Tuning a nanobody against a bacterial glutaredoxin

The starting design is a 114-residue nanobody that does not settle into any reliable position on its target, a bacterial glutaredoxin. Every structure and binding effect described here is computed, with nothing measured at the bench.

Target sequence: MQRDLEKVLQSIDEDVKKHPVILYMKGTKLMPVCGFSSQVIAVLNSLGIDFETRNILDDEDLRAAIKVYSDWPTLPQLYVNAEFVGGCDIVIELFESGELEQIISKQSV

Starting nanobody: QVQLVESGGGLVQAEGSLRLSCLVSGDVPKKGLMGWYRQAPGKQREFVARILWTGWTSYADSVRGRFTISKDNSKKTLYLQMGSLQPEDTAVYYCRLLTPDGYWGQGTQVTVSS

Predicted starting complex, target first:
């Protein structure tokens, strides 16, 4: 819906600013549909942090807009304190190094 | 097609310094993770340093305070400034770019003699 794109982009911007950690994903937190989304969920759960999710499979306008918003072509997409951090591979690499927890903690101050 | 070409390796005495460069060619994404990894003979490849597109940097504990990662976007070049080098830093150093696709350079040898 191209006439709605600007409104959807603004809605995304408000969401990422409102929620300290938010994940755009395929599926829900309890029922991830894709292995990449499932891996990011597992990482965030292992860190014991609260996070919000949005299921782009329920909203085709959101699915298109989130890729424009981040300039990133794939899902999942993790945002921390209003900044895009990465998709699955980047999140995994930052987790394994201990950096992801530092990014979440430092930006929350 | 994205290609990564490392340079700046060589032989150096302990406590010496080297600067590694990684030239990124091709259609380079605006966002991605860049970094340096190294592999000593008979060991697994290990993380050395990384820099996010946001400017966030991090280092392996073994190099913290001695190595500095930086990038020059106008030159499409990633750097690793290595100081206070020790024989244990001897390895092949690899440049990495992680986007939705992952890319590795072919590596550059760093040898630190005592």
């Amino acid at each position: 819906m191209q006439r709605d794109l600007e409104k959807v982009l603004q809605s995304i911007d408000e969401d990422v600013k409102k929620h300290p950690v938010i994940l755009y994903m395929k599926g829900t937190k309890l029922m991830p549909v894709c292995g990449f989304s499932s891996q990011v969920i597992a990482v965030l759960n292992s860190l014991g942090i609260d996070f919000e999710t949005r299921n782009i499979l329920d909203d085709e306008d959101l699915r298109a807009a989130i890729k424009v918003y981040s300039d990133w072509p794939t899902l999942p997409q993790l945002y921390v304190n209003a900044e895009f951090v990465g998709g699955c591979d980047i999140v995994i690499e930052l987790f394994e190094s201990g950096e992801l927890e530092q990014i979440i903690s430092k930006q929350s101050v | 097609q994205v290609q990564l070409v490392e340079s700046g390796g060589g032989l150096v005495q302990a406590e010496g310094s080297l600067r590694l460069s990684c030239l990124v060619s091709g259609d380079v994404p605006k966002k991605g993770l860049m970094g340096w990894y190294r592999q000593a003979p008979g060991k697994q490849r290990e993380f050395v340093a990384r820099i996010l597109w946001t400017g966030w940097t991090s280092y392996a504990d073994s190099v913290r305070g001695r190595f500095t990662i930086s990038k020059d976007n106008s030159k499409k070049t990633l750097y690793l400034q290595m100081g206070s080098l020790q024989p244990e830093d001897t390895a092949v150093y690899y440049c990495r770019l992680l986007t939705p696709d992952g890319y590795w350079g072919q590596g550059t040898q760093v040898t630190v003699s005592s």

Residues are numbered sequentially along each chain, without an antibody numbering scheme. Each round mutates the best design so far, called the parent sequence, and is compared against it.

Round 1. The mutation is L to I at position 52, in CDR2, where the unsettled binder has no contacts to assign. Swapped into the parent sequence, the change is predicted to impair binding. The variant has no reliable pose either, so contacts offer no explanation, and the leucine stays.

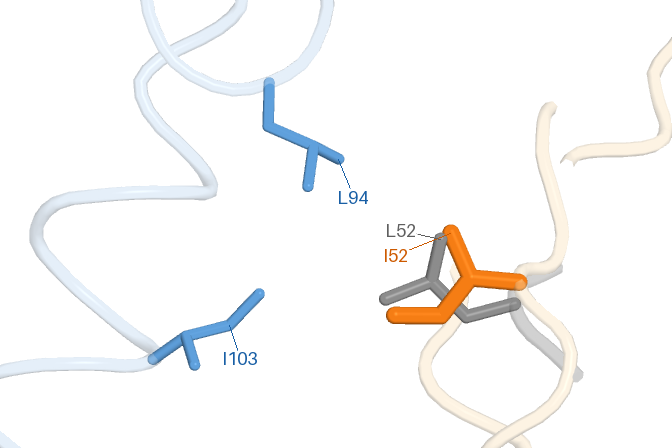
L to I at position 52 near target L94 and I103, with the old side chain in gray, the new one in orange and target residues in blue. Throughout, dashed lines are the polar contacts of just the one model drawn; the description keeps to bonds found in a majority of the models.

Round 2. Next is G to D at position 102 in CDR3, again with no defined contacts beforehand. The predicted effect is strongly affinity-enhancing, and this variant becomes the parent sequence. The binder now has a defined pose, yet its D102 makes no consistent contact with the target. The benefit may be indirect, perhaps because replacing a flexible glycine restricts the loop.

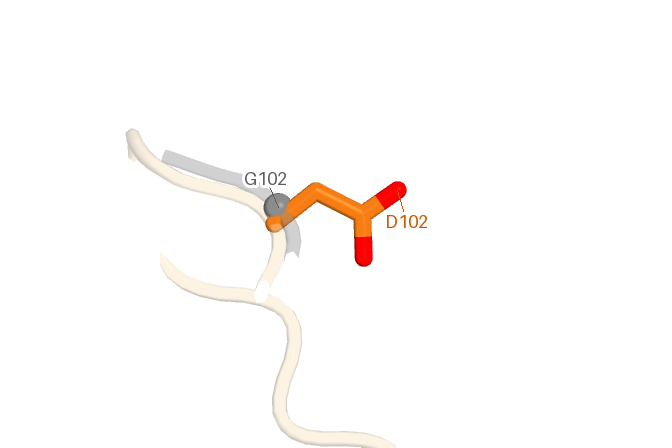
G to D at position 102, with no target residue close enough to draw.

Round 3. R to Y at position 96 replaces a CDR3 arginine that forms a salt bridge with target E93. Bearing this substitution, the binder is predicted to bind much less strongly. Its pose becomes uncertain, probably because a neutral tyrosine cannot supply the charge pairing. The arginine is kept.

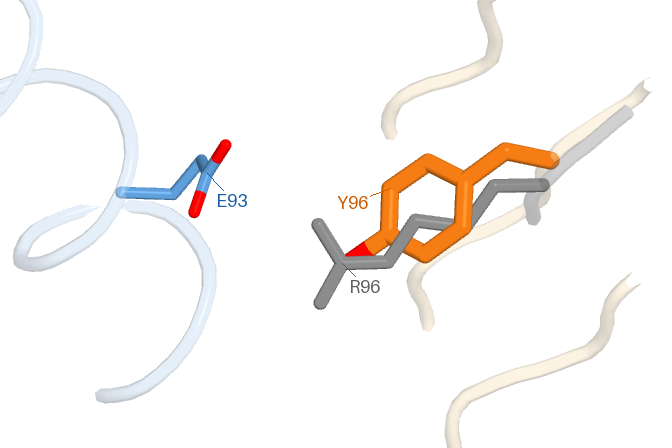
R to Y at position 96, beside target E93.

Round 4. This round combines K to S at position 31 with R to S at position 96. In CDR1, K31 hydrogen-bonds to the backbone of target S70 and rests against S70, W72 and F84, while R96 pairs with target E93. Together the mutations sharply impair predicted binding and are discarded. No dependable pose remains. Serine likely lacks the reach for either role, though the two effects cannot be separated.

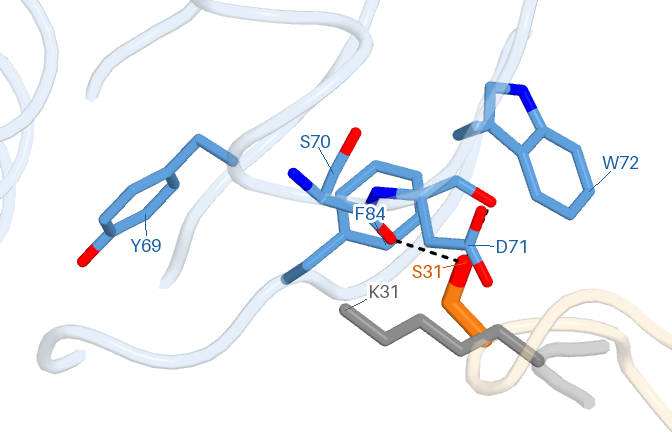
K to S at position 31, with target S70, W72 and F84 among the residues drawn.

Round 5. T to V at position 57 alters a CDR2 residue that only grazes target V109. The prediction is affinity-reducing, so the threonine stays. Valine has no lasting target contact, while the binder's R50 gains packing against target E93 and its W56 against target K106. These shifts do not explain the decline.

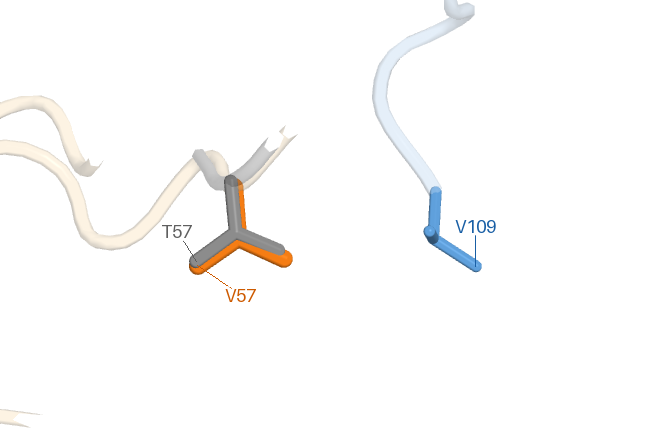
T to V at position 57, near target V109.

Round 6. S to L at position 58 replaces a CDR2 serine that lies against target E99 and hydrogen-bonds to it. With leucine, the binder is expected to bind less strongly, and the parent sequence stands. The packing survives but the hydrogen bond is gone, suggesting that this carboxylate prefers a polar partner.

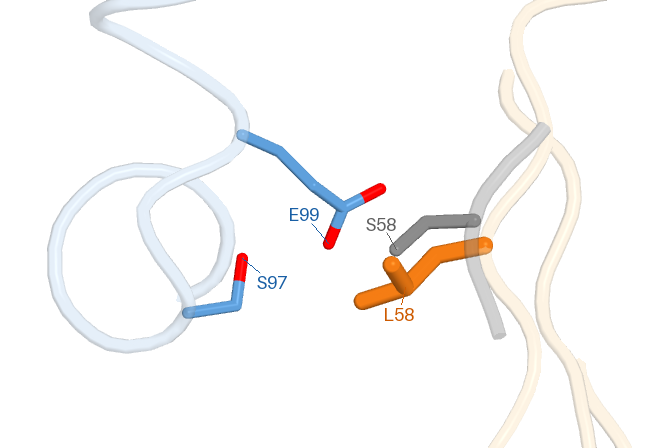
S to L at position 58, with target S97 and E99.

Round 7. L to I at position 52 returns, now in the parent sequence carrying D102, where the leucine brushes target V85, I90 and I103. The change greatly impairs modelled binding and is dropped. Isoleucine makes only glancing contact with target L94 and I103. Its branch near the backbone may fit this setting poorly, but such light contacts hardly account for so large a loss.

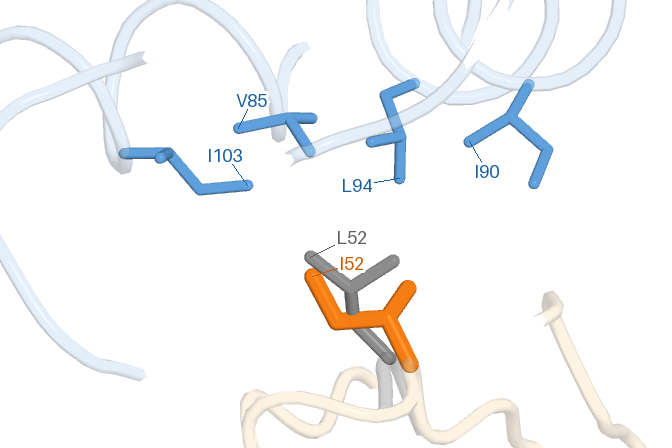
L to I at position 52, among target V85, I90, L94 and I103.

Round 8. K to S at position 31 is paired with R to K at position 96. The original lysine sits against target S70, W72 and F84, and the arginine bridges to target E93. The pair is predicted to be strongly affinity-reducing, and neither is kept. The pose is lost despite a positive charge remaining at 96. Lysine may be a poor stand-in for arginine, or losing K31 may be enough.

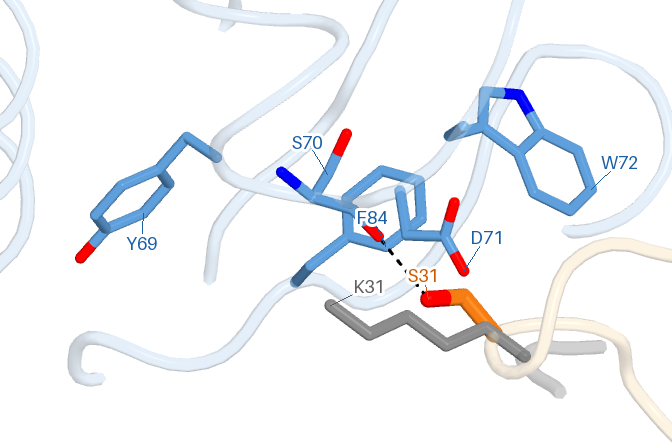
K to S at position 31, facing target Y69 through W72 and F84.

Round 9. P to S at position 29, in CDR1, comes with L to I at position 52. The proline just reaches target D71, and the leucine lightly touches target V85, I90 and I103. Bearing both substitutions, the binder is predicted to bind far more strongly, and it becomes the parent sequence. S29 hydrogen-bonds to the backbone of target D71 and leans on W72, while I52 packs against target L94. The binder's T54 gains contact with target V85 and its W56 a hydrogen bond to target E99, though its W53 loses one to the backbone of target F84. Since I52 alone fared badly, the serine probably drives the gain or lets the isoleucine fit, but it is not tested alone.

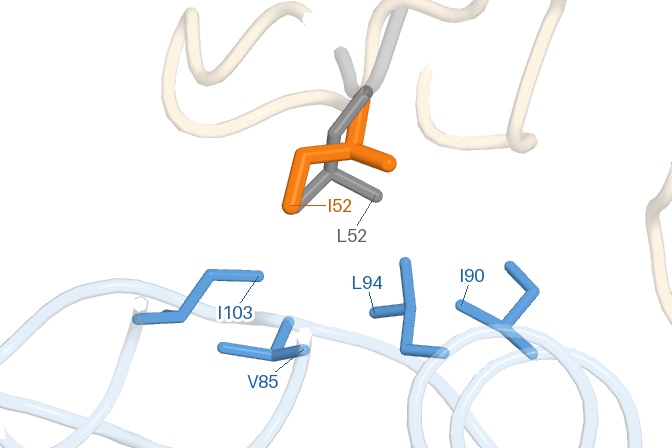
L to I at position 52, shown with target V85, I90, L94 and I103.

Round 10. L to N at position 33 changes a CDR1 leucine nestled against target I90 and E93. In the parent sequence, this severely impairs predicted binding, so it is set aside. The binder no longer docks reliably, plausibly because a polar amide is a poor cover for the nonpolar I90.

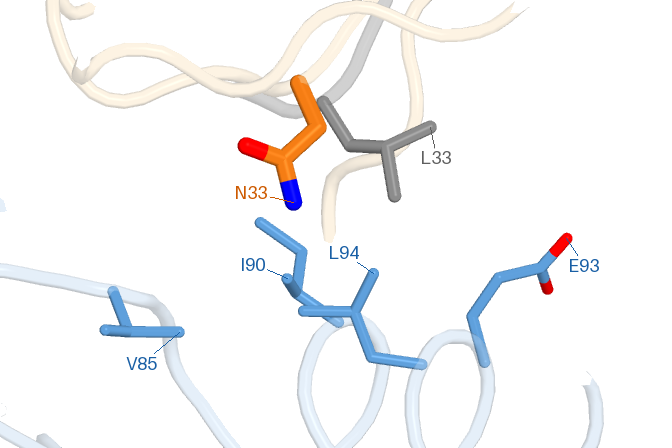
L to N at position 33, overlaid on the parent's pose near target V85, I90, E93 and L94.

Round 11. The mutations are G to Q at position 32 and T to S at position 99. The glycine skims target W72 and I90, and the threonine skims target W72 and D89. The computed effect is strongly affinity-reducing, and both are left behind. The pose becomes unclear. Glutamine might crowd a spot suited to glycine, but neither mutation is isolated.

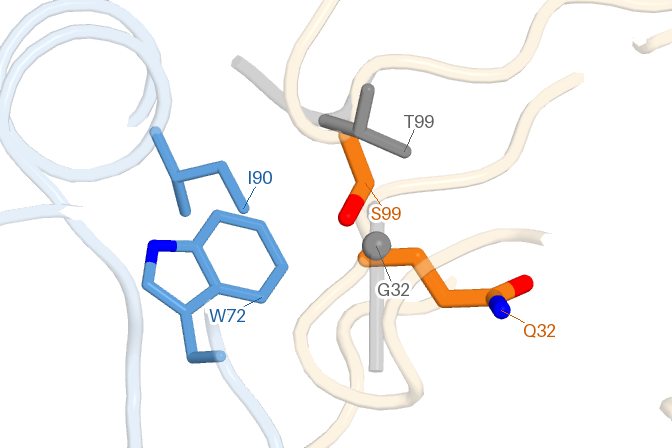
G to Q at position 32 and T to S at position 99, overlaid on the parent's pose with target W72 and I90.

Round 12. K to E at position 31 joins L to R at position 33. The lysine contacts target S70, W72 and F84, and the leucine contacts target I90 and E93. The resulting binder is expected to bind much less strongly and is not carried forward. It has no settled pose. Glutamate cannot donate lysine's hydrogen bond, and arginine brings charge beside I90, so either could be responsible.

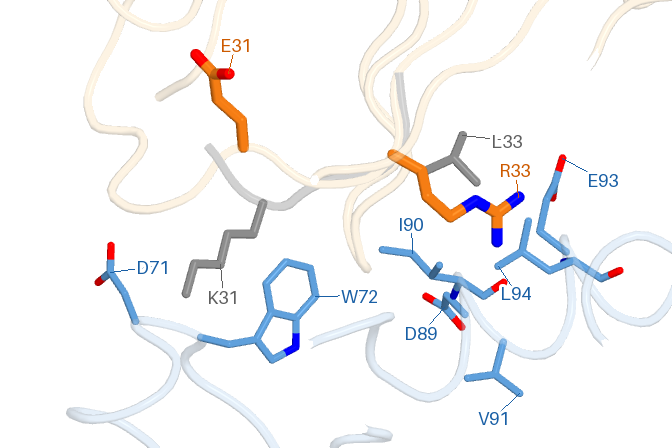
K to E at position 31 and L to R at position 33, overlaid on the parent's pose near target D71, W72, I90 and E93.

Round 13. L to M at position 33 again replaces the leucine lying on target I90 and E93. The swap leaves predicted binding about the same, and the parent sequence is retained. Methionine keeps those contacts and also reaches target L94. Set against asparagine, this suggests that nonpolar character matters more here than exact shape.

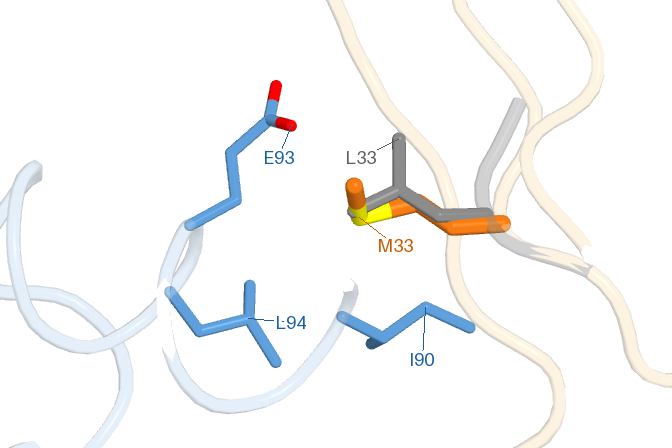
L to M at position 33, with target I90, E93 and L94.

Round 14. R to K at position 50 accompanies W to L at position 56, both in CDR2. R50 forms salt bridges with target E93 and E99, while W56 hydrogen-bonds to target E99 and covers Q102 and I103. The prediction is strongly affinity-reducing, so both originals stay. No trustworthy pose emerges. Lysine may struggle to span the two glutamates, and leucine lacks tryptophan's broad ring and NH donor, but their shares of the loss are unknown.

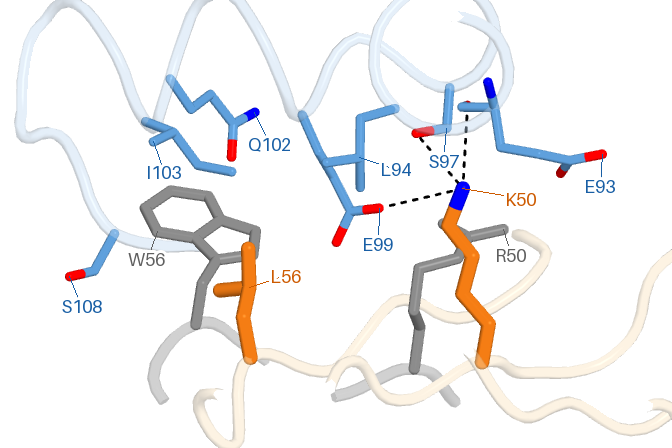
R to K at position 50 and W to L at position 56, near target E93, E99, Q102 and I103.

Round 15. K to G at position 31 removes the side chain lying along target S70, W72 and F84. With this substitution, the binder is predicted to bind far less strongly, and the lysine stays. Glycine retains only a faint touch on target W72, the hydrogen bond to S70 disappears, and binder T54 loses contact with target V85. Lysine's long chain and polar tip both seem useful, consistent with the earlier paired mutations here.

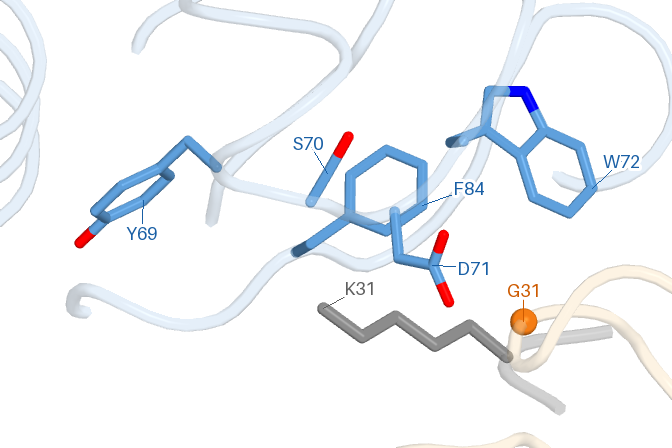
K to G at position 31, beside target S70, W72 and F84.

Round 16. S to L at position 29 replaces the serine that bonds to the backbone of target D71 and rests on W72. The change heavily impairs computed binding and is not kept. Leucine packs against target W72 and P73 but makes no bond to D71. Binder W53 regains its bond to the target F84 backbone, while binder T54 leaves target V85. As with proline, the missing hydroxyl is a likely cost.

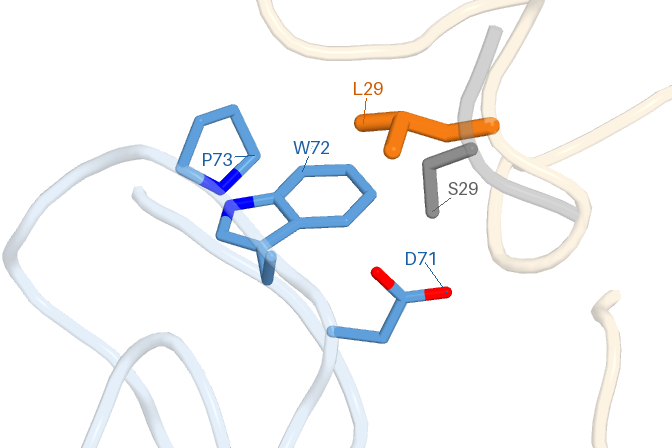
S to L at position 29, with target D71, W72 and P73.

The best design overall comes from round 9 and carries P to S at position 29, L to I at position 52 and G to D at position 102. It has a confidently modelled interface and is predicted to bind far better than the start.

Final nanobody: QVQLVESGGGLVQAEGSLRLSCLVSGDVSKKGLMGWYRQAPGKQREFVARIIWTGWTSYADSVRGRFTISKDNSKKTLYLQMGSLQPEDTAVYYCRLLTPDDYWGQGTQVTVSS

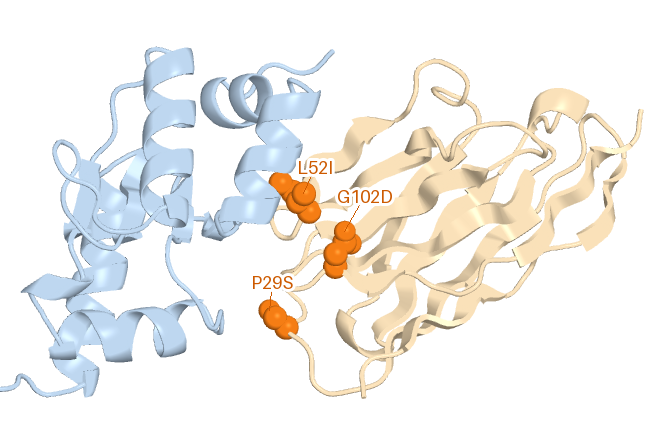
The final complex, with the target in pale blue, the binder in pale orange and side chains that differ from the start as orange spheres.

So what does this target want? At its acidic E93 and E99, the predictions favor positive charges and hydrogen-bond donors: the binder's R96 and Y37 for E93, W56 and S58 for E99, and R50 for both. Along the target loop from S70 to W72, they favor a small polar serine at binder position 29 and a long lysine at 31, each bonding to the backbone.

Around target I90 and L94, the predictions favor nonpolar side chains, with leucine or methionine at binder position 33 and isoleucine at 52, the latter only alongside S29. The binder's W53, T54, L98 and P100 complete the modelled interface, though their roles are untested, and its D102 appears to help from outside it. The changes to avoid are trading the hydrogen bonds at 29 or 58 for nonpolar bulk, stripping the side chain from 31, making 33 polar and removing the charge at 96.